# A nanobody against a Thorarchaeota GTP-binding protein

The starting design is a 120-residue nanobody that sits against a GTP-binding protein from Candidatus Thorarchaeota, using all three of its CDR loops. Every structure and change in binding here is computationally predicted, not measured.

Target sequence: MKHISLALIGDQKVGKTTIVNLLHKEFENQGTTYQLSTGDILYTIWELQTSSFEPARIEIFSKSFLEASQPYYRFVIIVSDSSRDDVDKIKISMKFLRQIFPNTRFAIIANKQDFENSFSSKQIEQMIKLPTLGLSAVDTTHRERLLNFIAYLIESDTGL

Starting nanobody: QVQLVESGGGLVQPGGSLRLSCAASGFKIGNRFLSWVRQAPGEGFEWVSSIDFNEITQDGDSAKGRFTTSRDDAKNTLYLQMSNLQPEDTGVYYCATVHVTPEGHIKISWGQGTQVTVSS

Predicted starting complex, target first:
Amino acid sequence: MKHISLALIGDQKVGKTTIVNLLHKEFENQGTTYQLSTGDILYTIWELQTSSFEPARIEIFSKSFLEASQPYYRFVIIVSDSSRDDVDKIKISMKFLRQIFPNTRFAIIANKQDFENSFSSKQIEQMIKLPTLGLSAVDTTHRERLLNFIAYLIESDTGL
Amino acid sequence: QVQLVESGGGLVQPGGSLRLSCAASGFKIGNRFLSWVRQAPGEGFEWVSSIDFNEITQDGDSAKGRFTTSRDDAKNTLYLQMSNLQPEDTGVYYCATVHVTPEGHIKISWGQGTQVTVSS
């Protein structure tokens, strides 16, 4: 069984919990850590519930996440509402995030792609230089799209 | 049912060009990460290129500067435009996609391949 650890981080109201709910159809409210078993894969999803990328809270979260996960089976997924302000915050924060999540792969979920004045997921990928998936987390038809993105992240180390 | 069918292979002289197609059915290619992979006679598989959800491409060492990967979402088709072909490019070319099955398994689906032969 392959064990995959996902840390969902991002500013308040970008839709982190909605992303968790999209992945976990049978979700029960059990705090900030969720488990999903599908096929021969166990996903452990850690949701950081904080505002404005607060350094002290992210550092505490990262310590717990890193202690509970394996380096090549873990990802930090930055959830964005795709607004200019949020994308700029992510870009500024990347040096710090790489320092506190060493040996960890990063990806972006560009949420709220149906909103006016959002950056496209292509623009975000070009600006930040991370694998980026665009979606609207309230649209349940996007669950398959999200699962296929995670599958891509998992398999990208195998030379695909 | 996820299906991929490659076409457009053939015999070409060194320095020539070919355009390969990969017709997809059972899914929308804009919702997937797709790759071109090749196998020369008697050798293992070699990654050629890939295209992500945002149409951003990554090229393997053998493809850089000579091959262009693209897709047409309306035709549900992936393309590989190959130029300045050399005998070392001879092989069977496949398209592949990674996806999650309804049962929750990660699967790599492959086409049957199209033969490319570069010979004088």
């Amino acid at each position: 069984m392959k064990h995959i650890s996902l840390a969902l981080i991002g500013d308040q109201k970008v839709g982190k919990t909605t992303i968790v709910n999209l992945l976990h159809k049978e979700f029960e409210n059990q705090g900030t850590t969720y488990q999903l078993s599908t096929g021969d894969i166990l996903y452990t999803i850690w949701e950081l519930q904080t505002s404005s990328f607060e350094p002290a809270r992210i550092e505490i979260f990262s310590k717990s996440f890193l202690e509970a996960s394996q380096p090549y089976y873990r990802f930090v997924i930055i959830v964005s509402d795709s607004s200019r302000d949020d994308v700029d915050k992510i870009k500024i924060s990347m040096k710090f995030l790489r320092q506190i999540f060493p040996n960890t792969r990063f990806a972006i979920i560009a949420n709220k792609q149906d909103f006016e004045n959002s950056f496209s997921s292509k623009q975000i990928e070009q600006m930040i230089k991370l694998p980026t998936l665009g979606l609207s987390a309230v649209d349940t038809t996007h669950r398959e799209r999200l699962l296929n993105f995670i599958a891509y992240l998992i398999e990208s180390d195998t030379g695909l | 049912q996820v299906q991929l069918v490659e076409s457009g292979g053939g015999l070409v002289q060194p320095g020539g060009s070919l355009r390969l197609s990969c017709a997809a059915s059972g899914f929308k290619i804009g919702n997937r990460f797709l790759s071109w992979v090749r196998q020369a006679p008697g050798e293992g598989f070699e990654w050629v290129s890939s295209i992500d959800f945002n149409e951003i491409t990554q090229d393997g060492d053998s493809a850089k500067g000579r091959f262009t990967t693209s897709r047409d979402d309306a035709k549900n088709t992936l393309y590989l435009q190959m130029s300045n072909l050399q005998p070392e490019d001879t092989g069977v070319y496949y398209c592949a996609t990674v996806h999650v099955t309804p049962e929750g398994h990660i699967k790599i689906s492959w086409g049957q391949g199209t033969q490319v032969t570069v010979s004088s």

Residues are numbered sequentially along each chain, without an antibody numbering scheme. Much of the interface follows the target helix running from Arg143 to Ile154. CDR1 meets Arg145, Asn148 and Tyr152 on this helix, while CDR3 lies against Leu147, Ala151 and Ile154 and extends to the target's Ile41 and Leu160. CDR2 reaches a second helix, bearing Ser121, Lys122 and Glu125, and the strand residues Thr132 and Leu133.

Each variant adds one mutation to the incumbent, the best design so far, and is compared with it.

## Polar contacts of CDR2 and CDR1

N54R, in CDR2, is strongly disfavored by the calculation. The binder's Asn54 hydrogen-bonds to the target's Ser121 and Glu125 and to the backbone of Lys122 and Thr132. With arginine, the complex cannot be placed reliably, so no new contacts can be described. A long, charged side chain may simply not fit where the compact amide does.

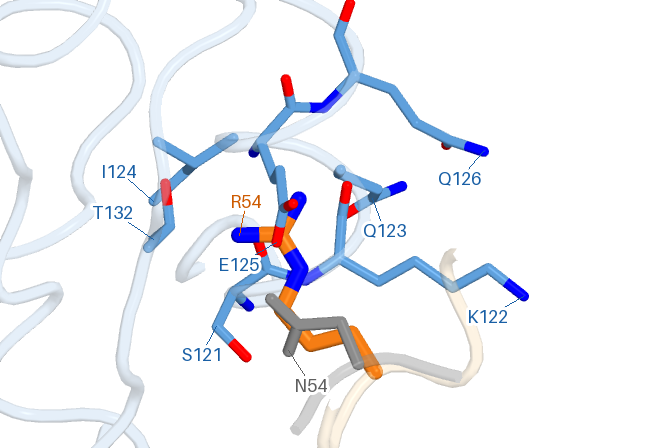
N54R laid onto the earlier design's pose near the target's Ser121, Lys122, Glu125 and Thr132, with the old side chain gray, the new one orange and target residues blue. Only one of the repeated predictions is pictured each time, with dashes for its possible hydrogen bonds; the text counts only contacts that most of the models share.

N31G, in CDR1, leaves predicted binding about the same. The binder's Asn31 hydrogen-bonds to the target's Arg145, which glycine only grazes, and the backbone bond from neighboring Gly30 to that arginine also goes. These bonds seem to add little, perhaps because water can replace them. The starting design remains the incumbent.

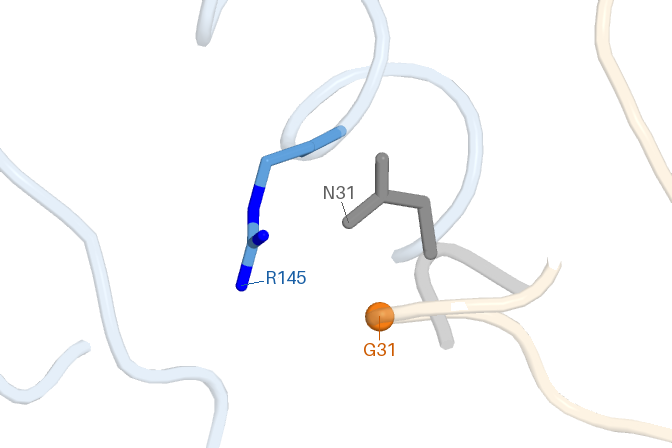
N31G beside the target's Arg145.

## The flank and tip of CDR3

I108R is predicted to bind more tightly. The binder's Ile108 only rests against the target's Leu160. Arginine keeps that contact, forms a salt bridge with Glu155, and hydrogen-bonds to Thr158 and the Glu155 backbone. Its long stem can preserve packing while its charged end meets an acid, which probably explains the gain. Elsewhere, the binder's Ile56 settles against the target's Lys122, and its Glu103 makes a backbone bond with the target's Gly39. This variant becomes the incumbent.

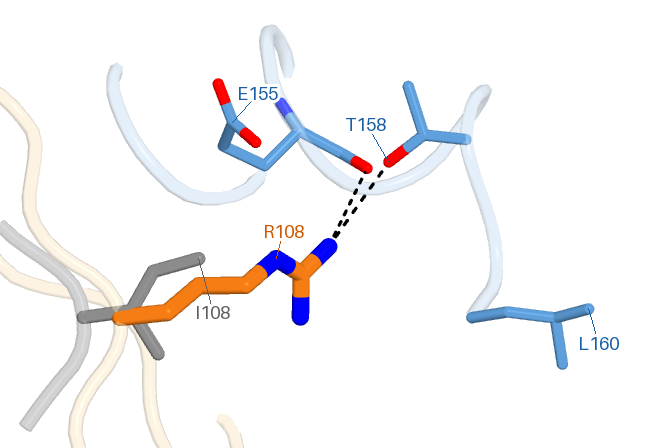
I108R with the target's Glu155, Thr158 and Leu160.

The calculation is indifferent to G104E, at the tip of CDR3. The binder's Gly104 just brushes the target's Thr38, Gly39 and Ile41, whereas glutamate leans on Thr38 and forms a salt bridge with Arg143. However, the recently gained contacts of the binder's Ile56 and Glu103 disappear, possibly cancelling any benefit. The mutation is not kept.

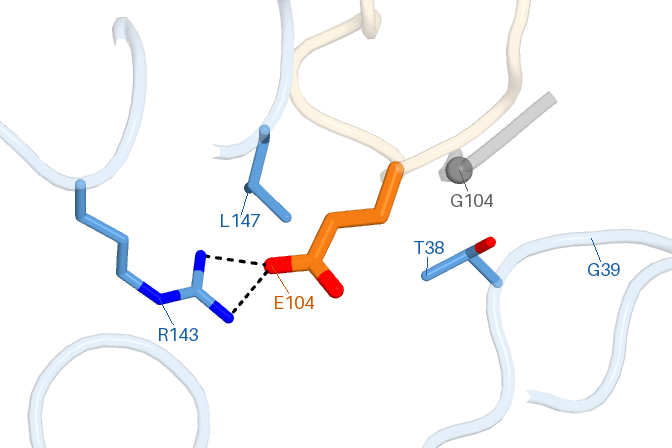
G104E among the target's Thr38, Gly39, Arg143 and Leu147.

## CDR1 along the helix

R32W makes no appreciable difference to predicted binding. The binder's Arg32 lies against the target's Asn148, while tryptophan makes only glancing contact with Asn148 and Glu144. The large ring finds little to cover, and the arginine's packing appears dispensable. Arg32 stays.

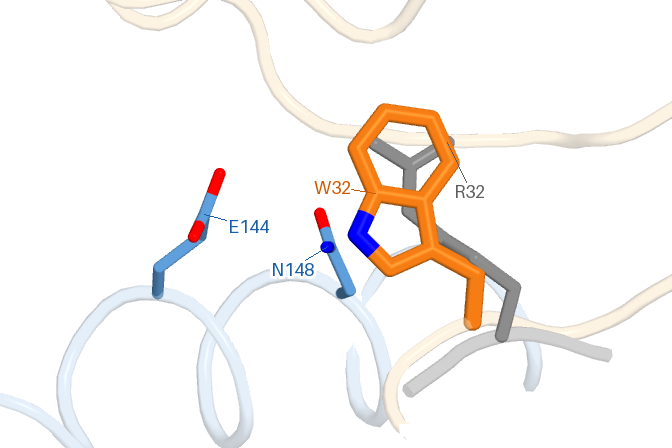
R32W near the target's Glu144 and Asn148.

R32K, at the same position, is disfavored by the calculation. Lysine trades the packing on the target's Asn148 for a salt bridge with Glu144, and the binder's Asn31 loses its hydrogen bond to the target's Arg145. The contacts do not explain the decline well, since R32W and N31G give up those same interactions without penalty. Evidently a new salt bridge does not guarantee a better prediction.

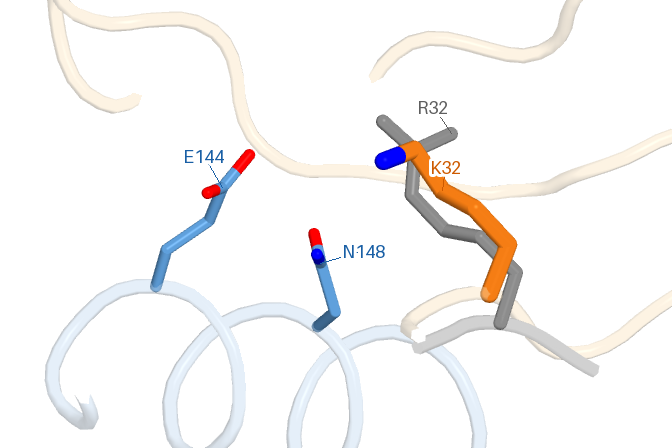
R32K near the target's Glu144 and Asn148.

With F33Y, predicted binding is essentially unchanged. Either ring at this binder position rests on the target's Tyr152, and the added hydroxyl finds no partner on the target. The incumbent retains Phe33.

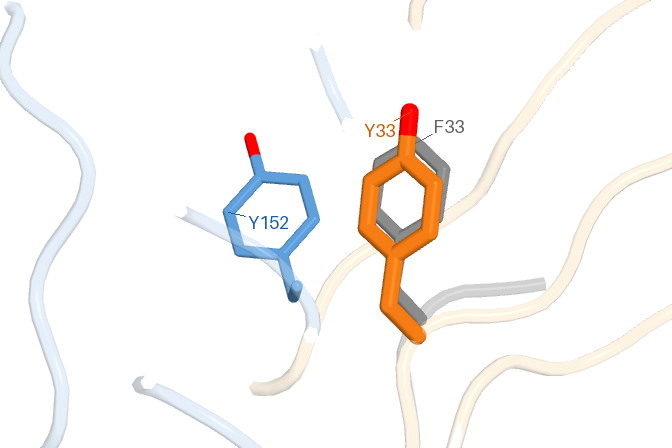
F33Y against the target's Tyr152.

## Nonpolar contacts of CDR2 and CDR3

The F53N variant, in CDR2, is predicted to bind more weakly. In the incumbent, Phe53 covers the target's Leu133, Phe149 and Tyr152, but the smaller, polar asparagine scarcely reaches Thr132 and Leu133. The binder's Asn54 gains a bond to the target's Ser121 backbone and its Glu55 pairs with the target's Lys122, while its Ile56 leaves that lysine. The new polar contacts apparently cannot repay the loss of hydrophobic packing.

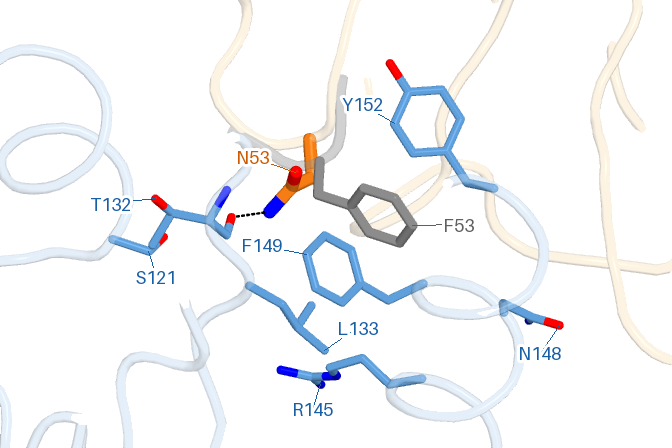
F53N with the target's Thr132, Leu133, Phe149 and Tyr152.

The calculation disfavors I106G, in CDR3. The binder's Ile106 nestles among the target's Ile41, Ala151, Ile154 and Glu155, and glycine keeps only faint contact with Ala151 and Glu155. Binder residues 103 and 104 form new backbone bonds to the target's Thr38 and Tyr43, while Glu103 and His105 lose touch with the target's Gly39. The likely cost is uncovered nonpolar surface, perhaps along with a floppier loop.

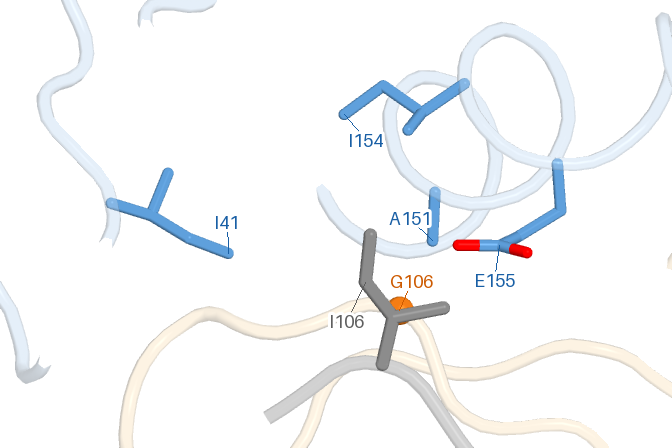
I106G with the target's Ile41, Ala151, Ile154 and Glu155.

F53Y comes out about level with the incumbent in predicted binding. Like phenylalanine, tyrosine covers the target's Leu133 and Phe149, and it adds hydrogen bonds to the backbone of Asn148 and Phe149. Burying a hydroxyl means stripping away its water, so those bonds may only break even. Phe53 stays.

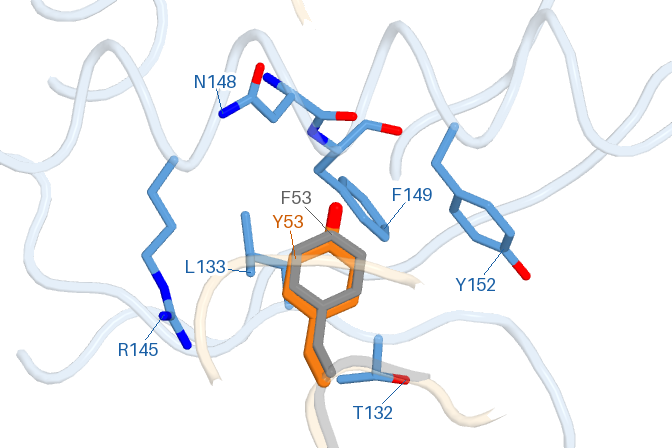
F53Y with the target's Leu133, Asn148, Phe149 and Tyr152.

## CDR3 and its surroundings

G104W is favored by the calculation. Where glycine hardly meets the target, tryptophan packs among Leu23, Glu26, Phe27, Leu36, Tyr43 and Leu147 and hydrogen-bonds to Glu26. This largely hydrophobic pocket suits a broad aromatic ring, and filling it is the likeliest source of the gain.

The surrounding contacts adjust too. The target's Asn148 gains contacts with the binder's Asn31 backbone and Phe53 but loses Arg32. The binder's Val100 now packs on the target's Ala151, and CDR3 releases the target's Gly39. The incumbent now carries I108R and G104W.

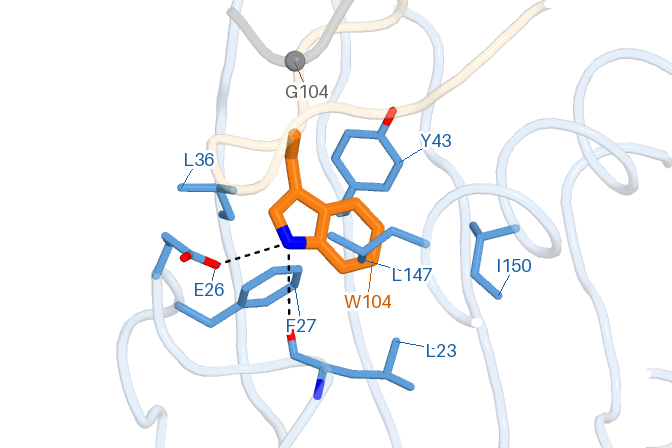
G104W among the target's Leu23, Glu26, Phe27, Leu36, Tyr43 and Leu147.

S35W, at the end of CDR1, is neutral in the calculation. The binder's Ser35 only skims the target's Leu160, and tryptophan makes no consistent contact, although the binder's His105 picks up the target's Thr38. Bulk seems to achieve little without a surface to receive it, and Ser35 is retained.

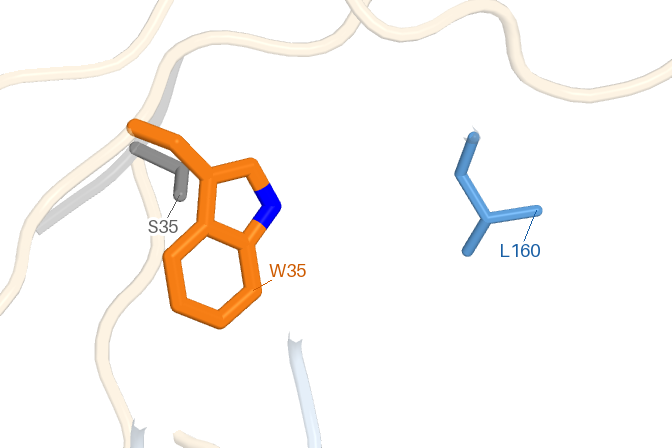
S35W near the target's Leu160.

Weaker binding is predicted for W104L. Of the target residues around the tryptophan, leucine packs against only Glu26 and Leu36, and it cannot make the hydrogen bond. The binder's Arg32 returns to the target's Asn148, but Gly30 and Asn31 lose backbone bonds to the helix, and Val100 no longer packs on the target's Ala151. Hydrophobicity alone seems insufficient here, with the pocket calling for tryptophan's size and shape.

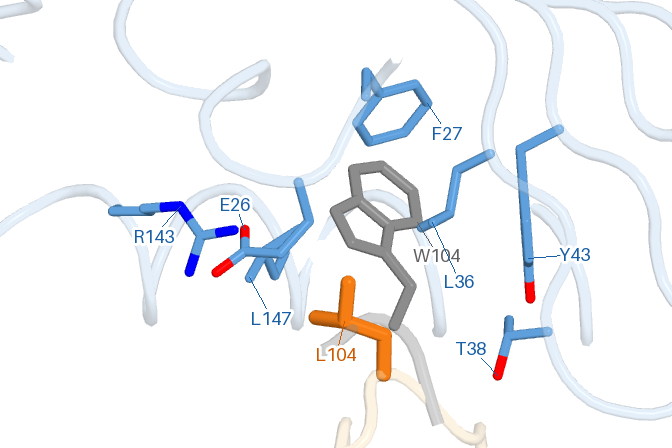
W104L among the target's Glu26, Phe27, Leu36, Tyr43 and Leu147.

V100L, in CDR3, is predicted to tighten binding. Valine contacts the target's Leu147 and Ala151. The longer leucine packs on Leu147 and Ile150, with its backbone hydrogen-bonded to Asn148. Meanwhile the binder's Trp104 gives up the target's Glu26 and reaches Leu6 and Ile45, suggesting that the two side chains together fill the hydrophobic site better. V100L joins the incumbent.

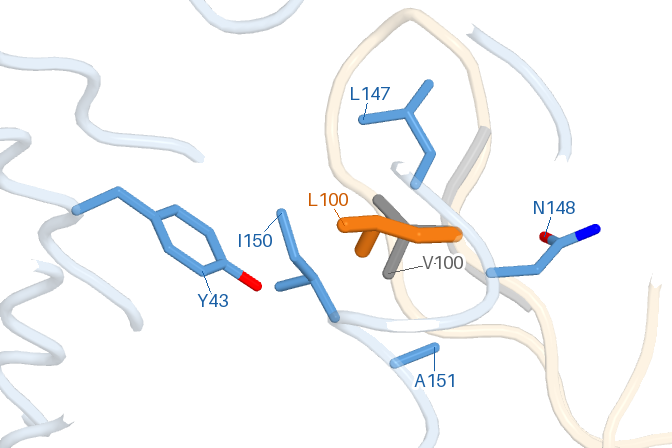
V100L with the target's Leu147, Asn148, Ile150 and Ala151.

## CDR2 between helix and strand

N54L is predicted to bind far more weakly. The incumbent's Asn54 hydrogen-bonds to the target's Ser121, Glu125 and Thr132 backbone. Leucine, though similar in shape, merely lies against Ser121, Lys122 and Glu125. It probably shields these polar groups from water while offering them no partner.

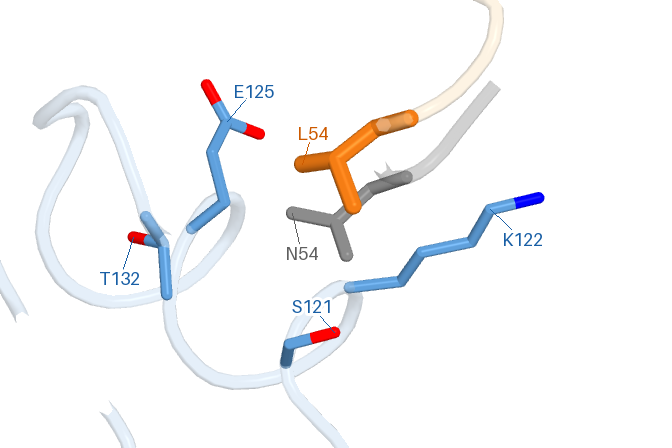
N54L with the target's Ser121, Lys122, Glu125 and Thr132.

N54D is disfavored by the calculation, though less severely. Aspartate keeps the hydrogen bond to the target's Ser121 and the packing on Lys122, but it lacks the amide's donor group and brings a negative charge close to Glu125. The binder's Ile56 also loses the target's Lys122. Missing bonds and charge repulsion plausibly share the blame.

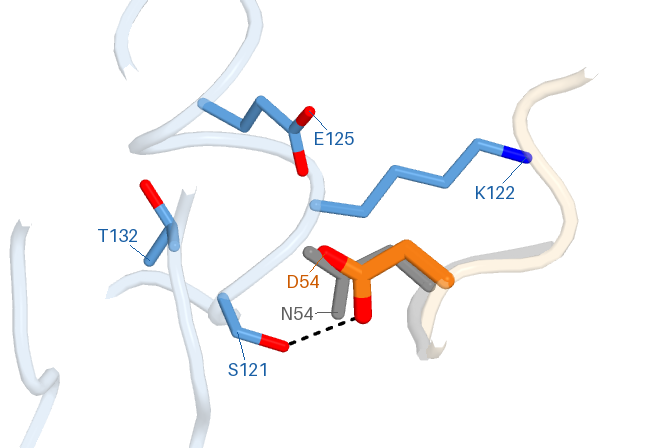
N54D with the target's Ser121, Lys122, Glu125 and Thr132.

The calculation heavily disfavors N54W. Tryptophan rests on the target's Ser121, Thr132 and Leu133 but reproduces none of asparagine's hydrogen bonds. Taken together, the substitutions suggest that this site needs a small, neutral side chain that both donates and accepts them. Asn54 stays.

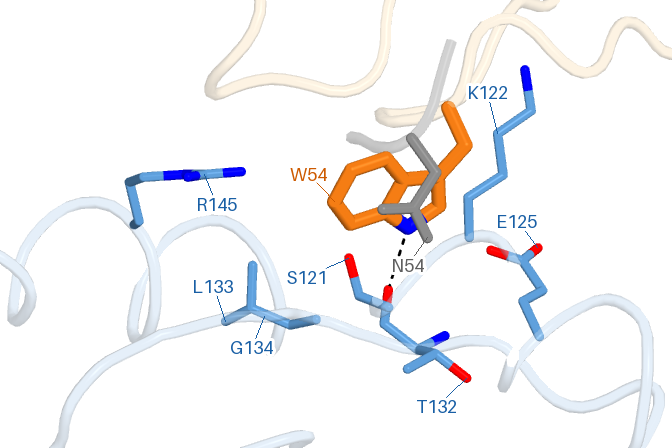
N54W with the target's Ser121, Glu125, Thr132 and Leu133.

Predicted binding holds steady with F53M. Phenylalanine here contacts the target's Leu133, Asn148 and Phe149, and methionine keeps Asn148 and Phe149. Since tyrosine is also tolerated and asparagine is not, a sizable, mostly nonpolar side chain seems to matter more than aromaticity. The incumbent is unchanged.

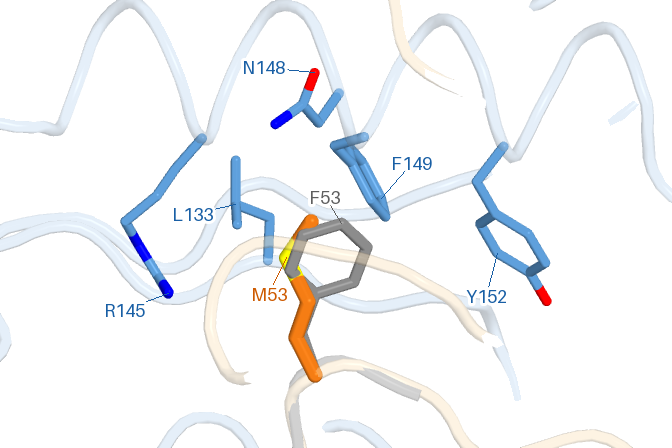
F53M with the target's Leu133, Asn148 and Phe149.

## What the target wants

The best design combines V100L, G104W and I108R, all in CDR3. It is predicted to bind much more tightly than the starting nanobody, and its interface is modelled with confidence.

Final nanobody: QVQLVESGGGLVQPGGSLRLSCAASGFKIGNRFLSWVRQAPGEGFEWVSSIDFNEITQDGDSAKGRFTTSRDDAKNTLYLQMSNLQPEDTGVYYCATVHLTPEWHIKRSWGQGTQVTVSS

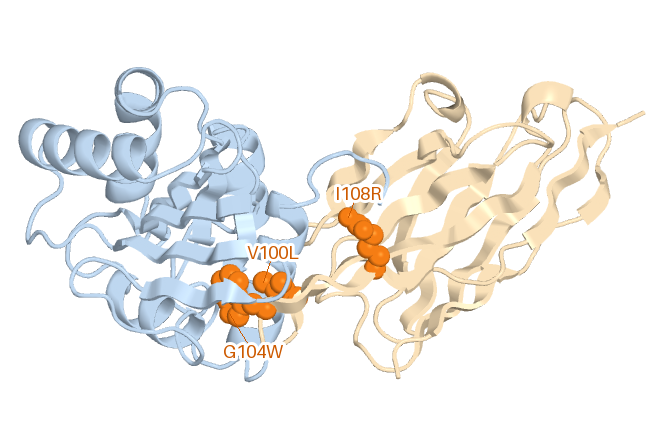
The whole final complex, with the target pale blue, the binder pale orange and the side chains that differ from the start shown as orange spheres.

In CDR3, the predictions favor tryptophan at position 104, in the pocket lined by the target's Leu6, Leu23, Phe27, Leu36, Tyr43, Ile45, Leu147 and Ile150. Beside it they favor leucine at 100, against the target's Leu147 and Ile150. They also favor keeping isoleucine at 106 on the target's Ile154, and placing arginine at 108 opposite its Glu155.

In CDR2, they favor asparagine at 54, bonded to the target's Ser121, Glu125 and Thr132 backbone, and phenylalanine, tyrosine or methionine at 53, over the target's Phe149. CDR1 tolerates several changes, but none of those tried improves predicted binding.

The changes to avoid are charged, bulky or nonpolar replacements for the binder's Asn54, smaller side chains at 104 or 106, a short polar one at 53, and lysine at 32. Extra salt bridges and hydrogen bonds often bring no predicted gain. Overall, the calculation favors filling the target's hydrophobic surfaces while preserving the polar fit around the binder's Asn54.